# Nanobody substitutions against an HTH cro/C1-type protein

The target was an HTH cro/C1-type domain-containing protein from Actinomycetes.

Target sequence: MPRRERPLDPGDSDLLRFATDLRRLREKAGGPSYRAMATRAHYSAASLSEAAGGRRLPTRSLTLAYVRVCGGNLAEWEQRWRRLVSGACPVRRPCC

Starting nanobody, numbered sequentially along the chain: EVQLVESGGGLVQAGGSLRLSCVASGIILSTFGTAWYRQPPGNERDWVATISRTRKLYADSVKGRFTVSRDNAKNTLYLQMNSLEPEDTATYYCWDVGNQIWGQGTLVTVSS

All structures and effects on binding described here were computed rather than measured.

## The CDR loops

The first candidate, Phe32Leu in the binder's CDR1, was predicted to be neutral. Leu32 lay against the target's Ala36, but the starting design had no reliable binding pose for comparison. Phe32 was kept.

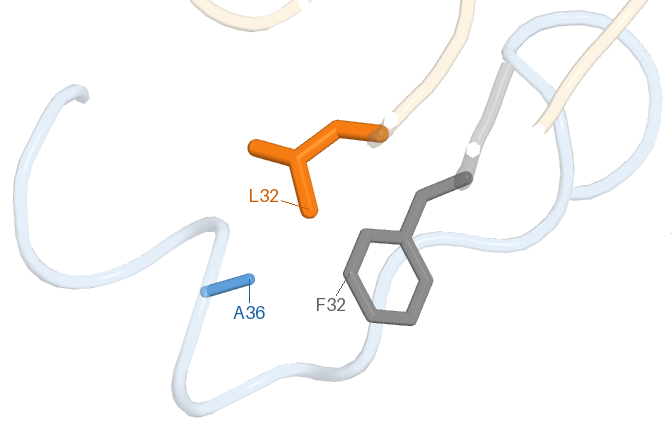
Phe32Leu near target Ala36, with the old side chain gray, the new one orange and target residues blue. Each close-up shows one of several predicted models, with close polar atoms joined by dashes; the description keeps to bonds found in a majority of the models.

Leu57Lys, in CDR2, ranked lower than the starting design. Neither could be placed on the target with confidence, so no contact explained the cost of the added positive charge.

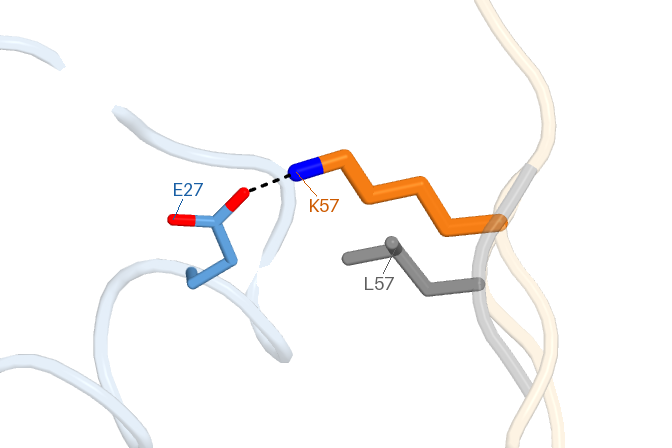
Leu57Lys and target Glu27.

Gln100Ala, in CDR3, was expected to hurt. It removed an amide capable of hydrogen bonding, but the binding mode remained uncertain, and the cause with it.

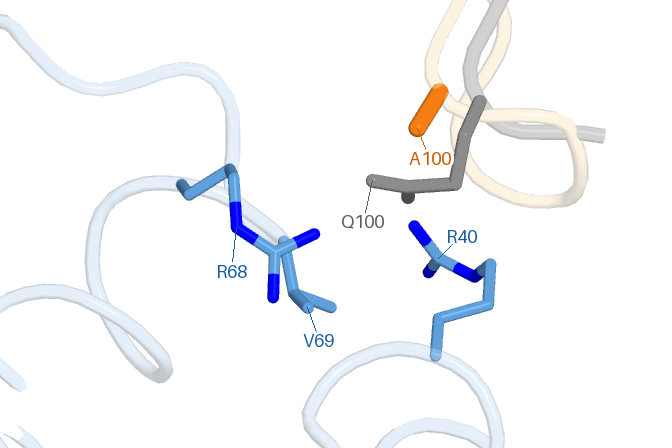
Gln100Ala with target Arg40, Arg68 and Val69.

Ser52Leu, in CDR2, gave a poorer predicted binder. A small hydroxyl side chain became a larger hydrophobic one, again without a dependable pose to interpret.

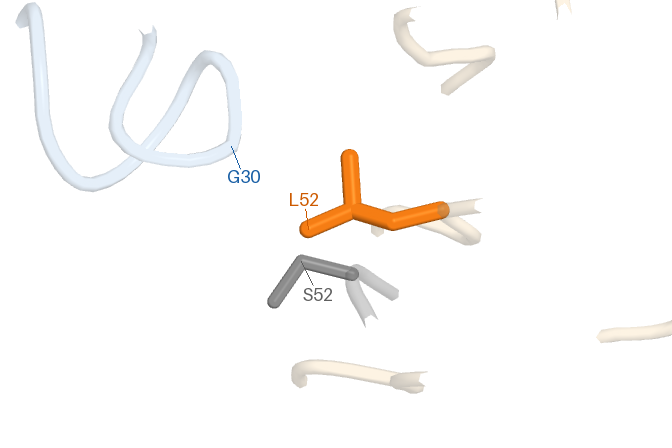
Ser52Leu beside target Gly30.

Asn99Thr, in CDR3, ranked about level with the starting design. Exchanging these polar residues left the pose unresolved, and the starting sequence remained the best design so far.

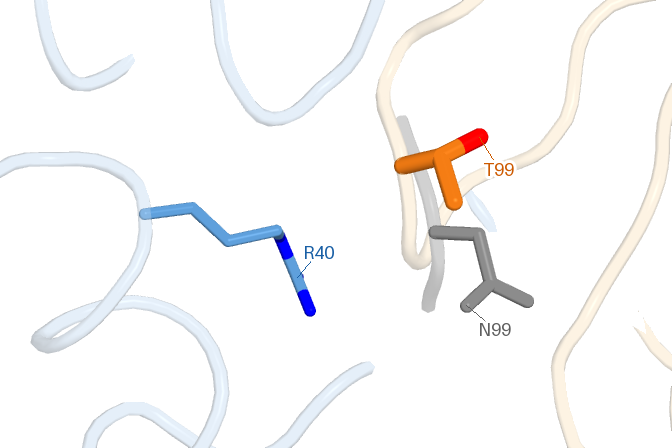
Asn99Thr and target Arg40.

## Binder positions 55 and 97 and their neighbors

Arg55Tyr, in CDR2, was predicted to be beneficial. The complex now had a credible pose, in which Tyr55 rested on the target's Gly30 and hydrogen bonded to the backbone of Glu27, Gly30 and Gly31. Glycines leave the backbone exposed, which plausibly suited a flat ring tipped with a hydroxyl. The substitution was carried forward.

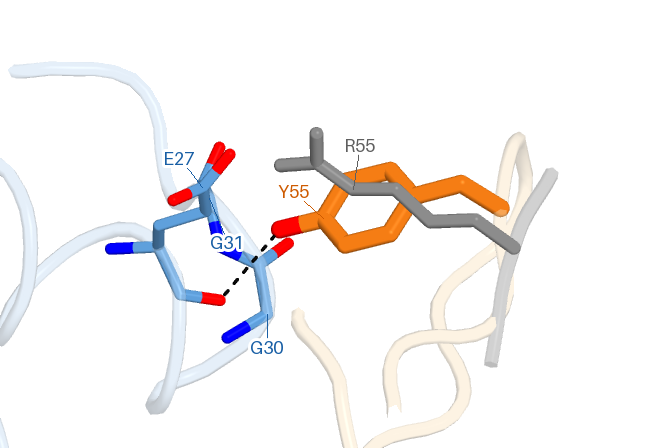
Arg55Tyr with target Glu27, Gly30 and Gly31.

Val97Ala, in CDR3, was expected to enhance affinity. Like valine, alanine touched the target's Ala29, although Tyr55 gave up its hydrogen bond to Gly30. The smaller side chain may have let the surfaces fit more closely. The best design so far now carried Tyr55 and Ala97.

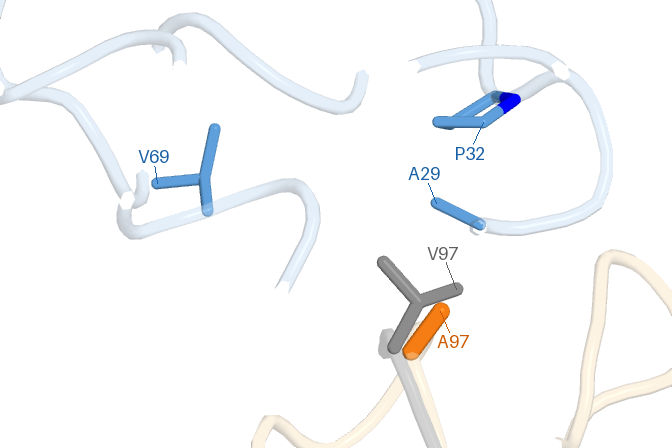
Val97Ala with target Ala29, Pro32 and Val69.

Ile28Thr + Tyr55Arg ranked lower than that design. Binder position 28, in CDR1, made no lasting contact with either residue, while Arg55 replaced none of tyrosine's packing or hydrogen bonds. The reversion was the likelier cause, given the earlier gain from tyrosine, though Thr28 was not tested alone.

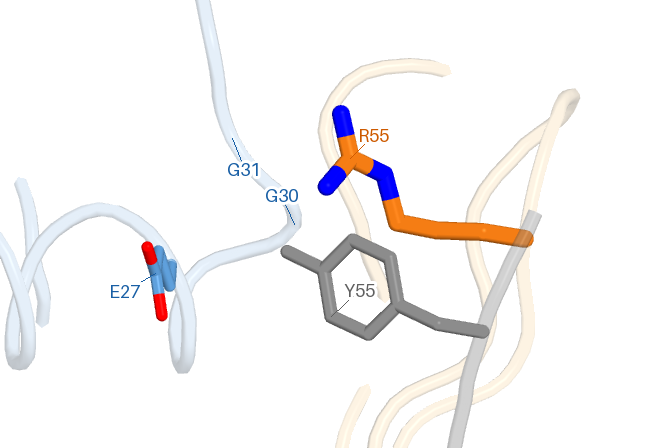
Tyr55Arg with target Glu27, Gly30 and Gly31.

Tyr55Arg + Ala97His was predicted to be strongly deleterious. No trustworthy pose remained. Histidine may have been too bulky for the spot against the target's Ala29, but its effect could not be separated from the loss of Tyr55.

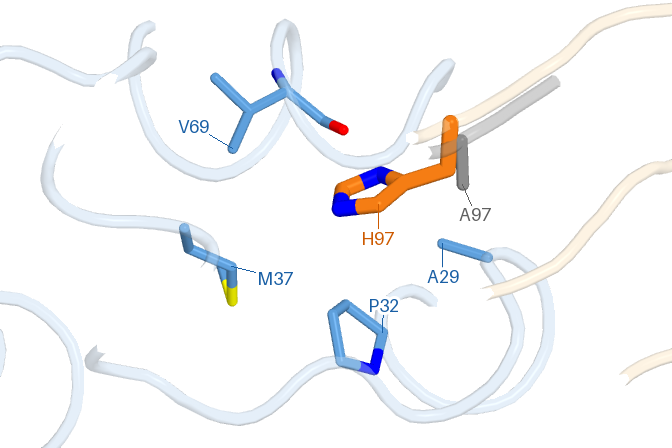
Ala97His with target Ala29, Pro32, Met37 and Val69.

Gly33Asp + Ala97Leu gave a much poorer predicted binder. The nanobody adopted a different pose. Gly33, in CDR1, had only grazed the target's Ala29 and Gly30, whereas Asp33 lay against Tyr43 and Ser44 and hydrogen bonded to Ser44 and Ser47. Leu97 left Ala29 for Tyr43, Thr59 and Leu62. Either enlargement might have crowded the original site, and the new contacts evidently did not compensate.

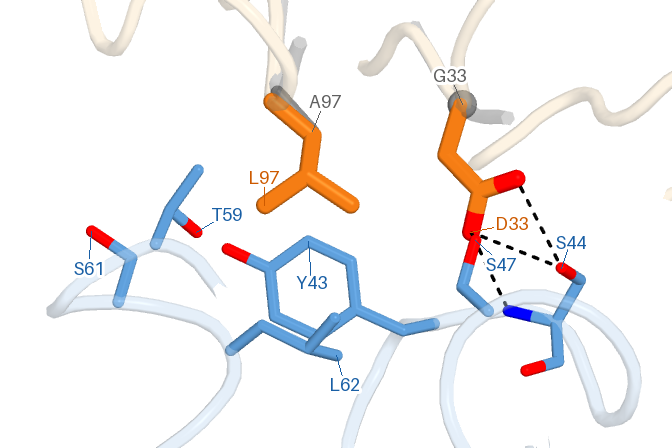
Gly33Asp + Ala97Leu, with the old binder laid onto the new pose, near target Tyr43, Ser44, Ser47, Thr59 and Leu62.

Leu57Tyr was expected to reduce affinity sharply. Tyr57 kept leucine's contact with the target's Glu27 and also reached Gly30, but Tyr55 lost its packing on Gly30 and its hydrogen bonds to Glu27 and Gly31. The rings appeared to compete for the same patch.

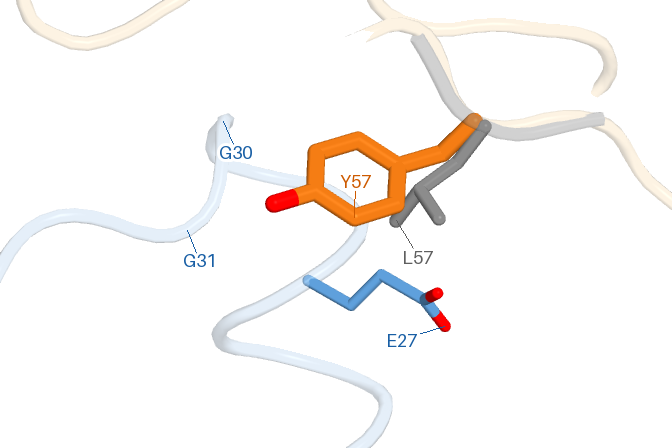
Leu57Tyr, with the old binder laid onto the new pose, near target Glu27, Gly30 and Gly31.

Tyr55Arg + Ala97Thr ranked far lower. Thr97 still touched the target's Ala29, hydrogen bonded to its backbone and reached Pro32. However, Arg55 found no stable partner, and the binder's Trp95 came away from Ala29. The new hydrogen bond apparently could not offset these losses, so the best design so far was unchanged.

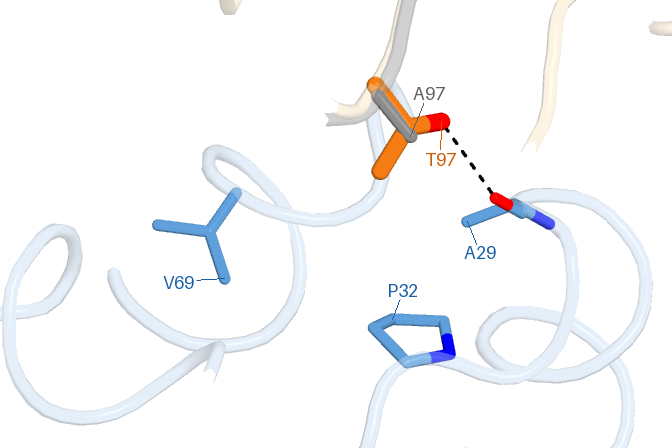
Ala97Thr with target Ala29, Pro32 and Val69.

## The surface facing target Lys28 and Ala29

Thr50Arg, in CDR2, was predicted to be highly deleterious. Thr50 had nestled against the target's Lys28 and hydrogen bonded to its backbone, and with arginine the pose became uncertain. A long, positive side chain probably fitted poorly so close to the backbone and to a lysine.

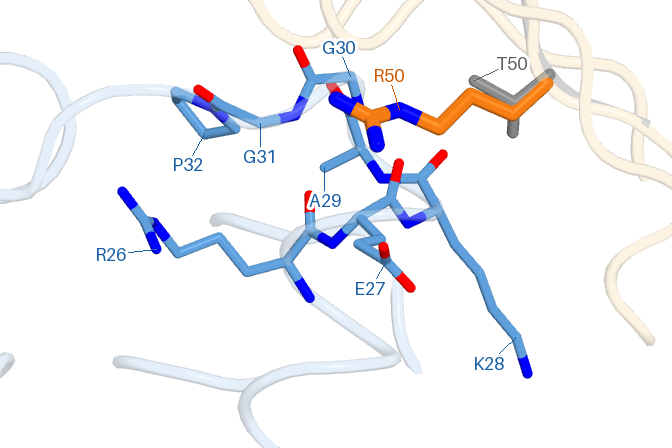
Thr50Arg, laid onto the earlier design's pose, along target Arg26 to Pro32.

Trp95Ile, in CDR3, was expected to hurt badly. The tryptophan had covered the target's Ala29, Val69, Cys70 and Gly71, bridging the ends of two helices. Isoleucine gave no reliable pose, suggesting that hydrophobicity could not stand in for the breadth of the indole ring.

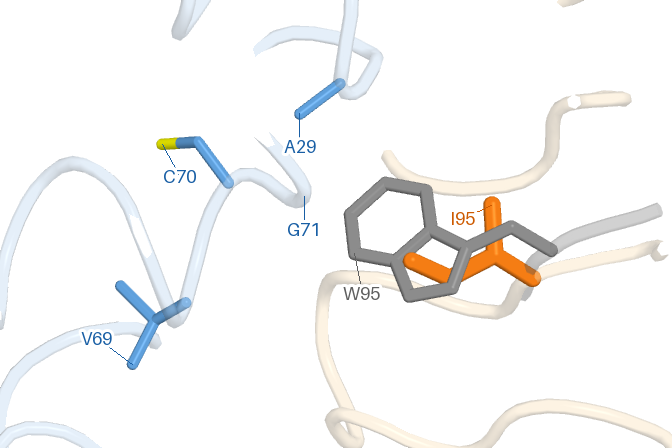
Trp95Ile with target Ala29, Val69, Cys70 and Gly71.

Thr50Ser gave a poorer predicted binder. Serine preserved both the packing and the backbone hydrogen bond with the target's Lys28, so the contacts did not explain the decline. Threonine's methyl group may have filled space or steadied the hydroxyl.

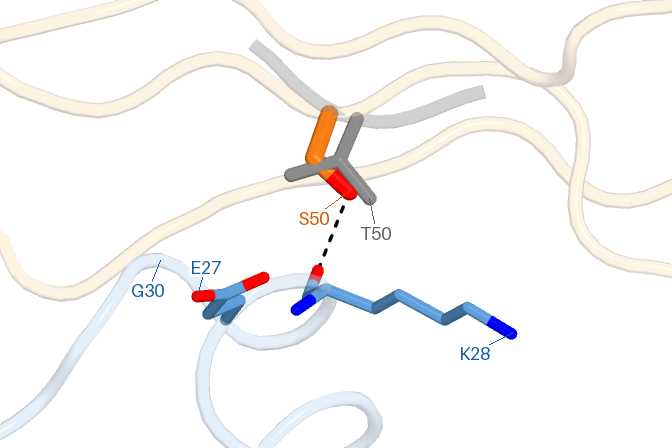
Thr50Ser with target Glu27, Lys28 and Gly30.

Thr50Gly + Ser52Asn ranked much lower. Glycine removed the side chain that had engaged the target's Lys28, and asparagine enlarged the one that had rested on Gly30. The pose was no longer dependable, and either substitution could have been responsible.

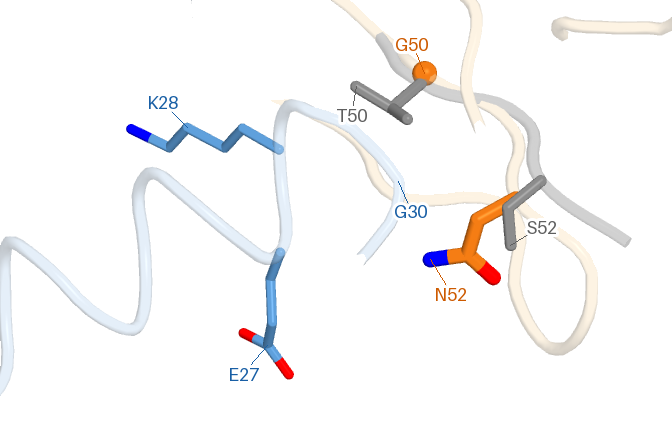
Thr50Gly + Ser52Asn, laid onto the earlier design's pose, near target Glu27, Lys28 and Gly30.

Gly33Ile + Thr50Glu was expected to reduce affinity greatly. No convincing pose emerged, although glutamate could in principle pair with the target's Lys28. Both substitutions added bulk close to the stretch from Lys28 to Gly30, where room was probably limited.

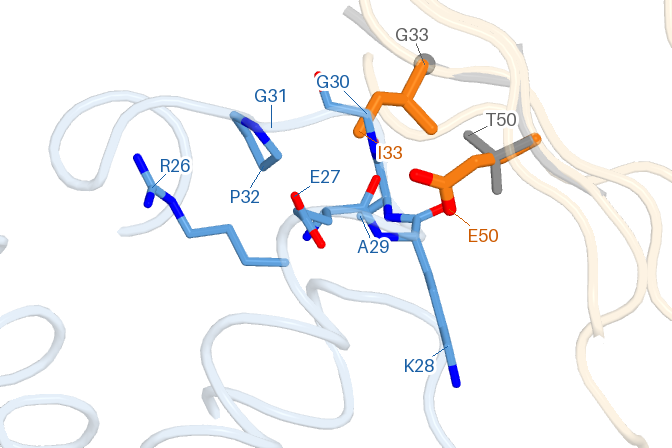
Gly33Ile + Thr50Glu, laid onto the earlier design's pose, along target Arg26 to Pro32.

Ala97Ile was predicted to be strongly deleterious. Isoleucine touched the target's Pro32 and Val69 instead of Ala29. Together with alanine's advantage over valine, this suggested that position 97 needed a small side chain. Ala97 was retained.

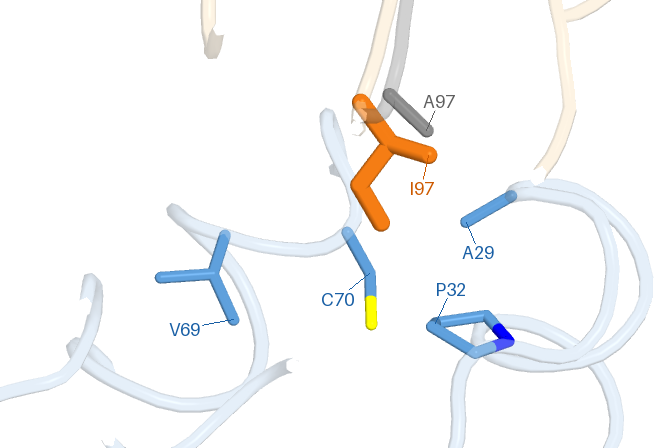
Ala97Ile with target Ala29, Pro32, Val69 and Cys70.

## CDR1 and CDR2 together

Thr31Asp + Leu57Tyr was expected to enhance affinity greatly. In CDR1, Thr31 had lacked a stable contact, whereas Asp31 sat against the target's Ala36. The binder's Phe32 gained a contact with Val69, Gly33 formed a backbone-to-backbone hydrogen bond with Ala29, and the framework residue Trp47 reached Arg24. As before, Tyr57 lay on Glu27 and Gly30, and Tyr55 lost its interactions with Glu27, Gly30 and Gly31.

Because Leu57Tyr alone had ranked far lower, Asp31 made the difference in that background, perhaps by reseating CDR1. Its negative charge might also have suited this arginine-rich target, though no salt bridge appeared. Asp31 was never tested alone, so whether it needed Tyr57 remained unknown. Both substitutions were kept.

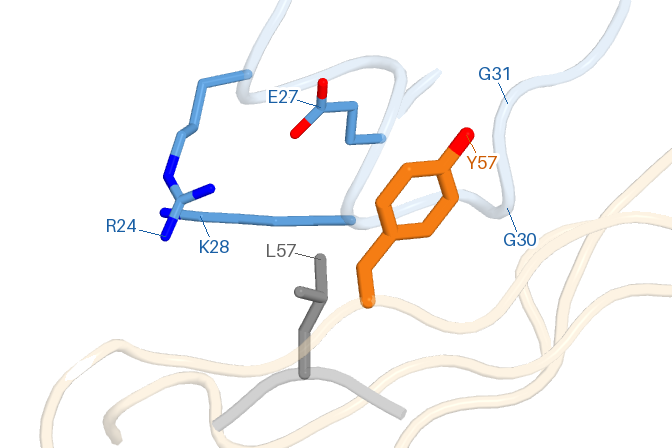
Leu57Tyr with target Arg24, Glu27, Lys28, Gly30 and Gly31.

## The modelled complex

The best design overall carried Thr31Asp + Arg55Tyr + Leu57Tyr + Val97Ala. It was a far better predicted binder than the starting nanobody, and its interface was modelled with confidence.

Final sequence: EVQLVESGGGLVQAGGSLRLSCVASGIILSDFGTAWYRQPPGNERDWVATISRTYKYYADSVKGRFTVSRDNAKNTLYLQMNSLEPEDTATYYCWDAGNQIWGQGTLVTVSS

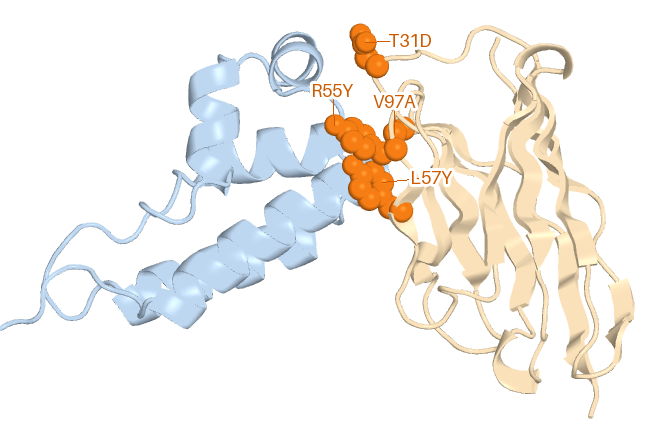
The whole final complex, with the target pale blue, the binder pale orange and side chains that differ from the start shown as orange spheres.

## What the target wants from a binder

The predictions favored a close fit around the helix end and loop from the target's Glu27 to Pro32, with hydrogen bonds directed at the backbone. Small binder residues lined this stretch: Thr50 bonded to Lys28, Ser52 to Gly30 and Gly33 to Ala29, while Ala97 rested against Ala29. Position 50 did best with threonine, ahead of even serine.

Aromatic residues surrounded them. The broad ring of Trp95 lay on the target's Ala29 and Gly71, Phe32 on Pro32, Ala36, Arg40 and Val69, and Trp47 on Arg24 and Lys28. Tyrosine was favored over Glu27 and Gly30, first from position 55 and then from position 57 when accompanied by Asp31 against Ala36. Tyr55 made no steady contact in the final model, so its continued value was uncertain. CDR3 completed the interface with hydrogen bonds from the Gly98 backbone to Arg40, and from Gln100 to the backbone of Arg68 and Val69.

The predictions argued against enlarging positions 50, 52 or 97, replacing Trp95 or Gln100 with the smaller residues tried, and placing positive charge at 50, 55 or 57. Larger residues at 33 also fared poorly, though they were tried only alongside other substitutions. Extra contacts at a single position did not ensure a higher rank, and several such gains came with losses elsewhere in the interface.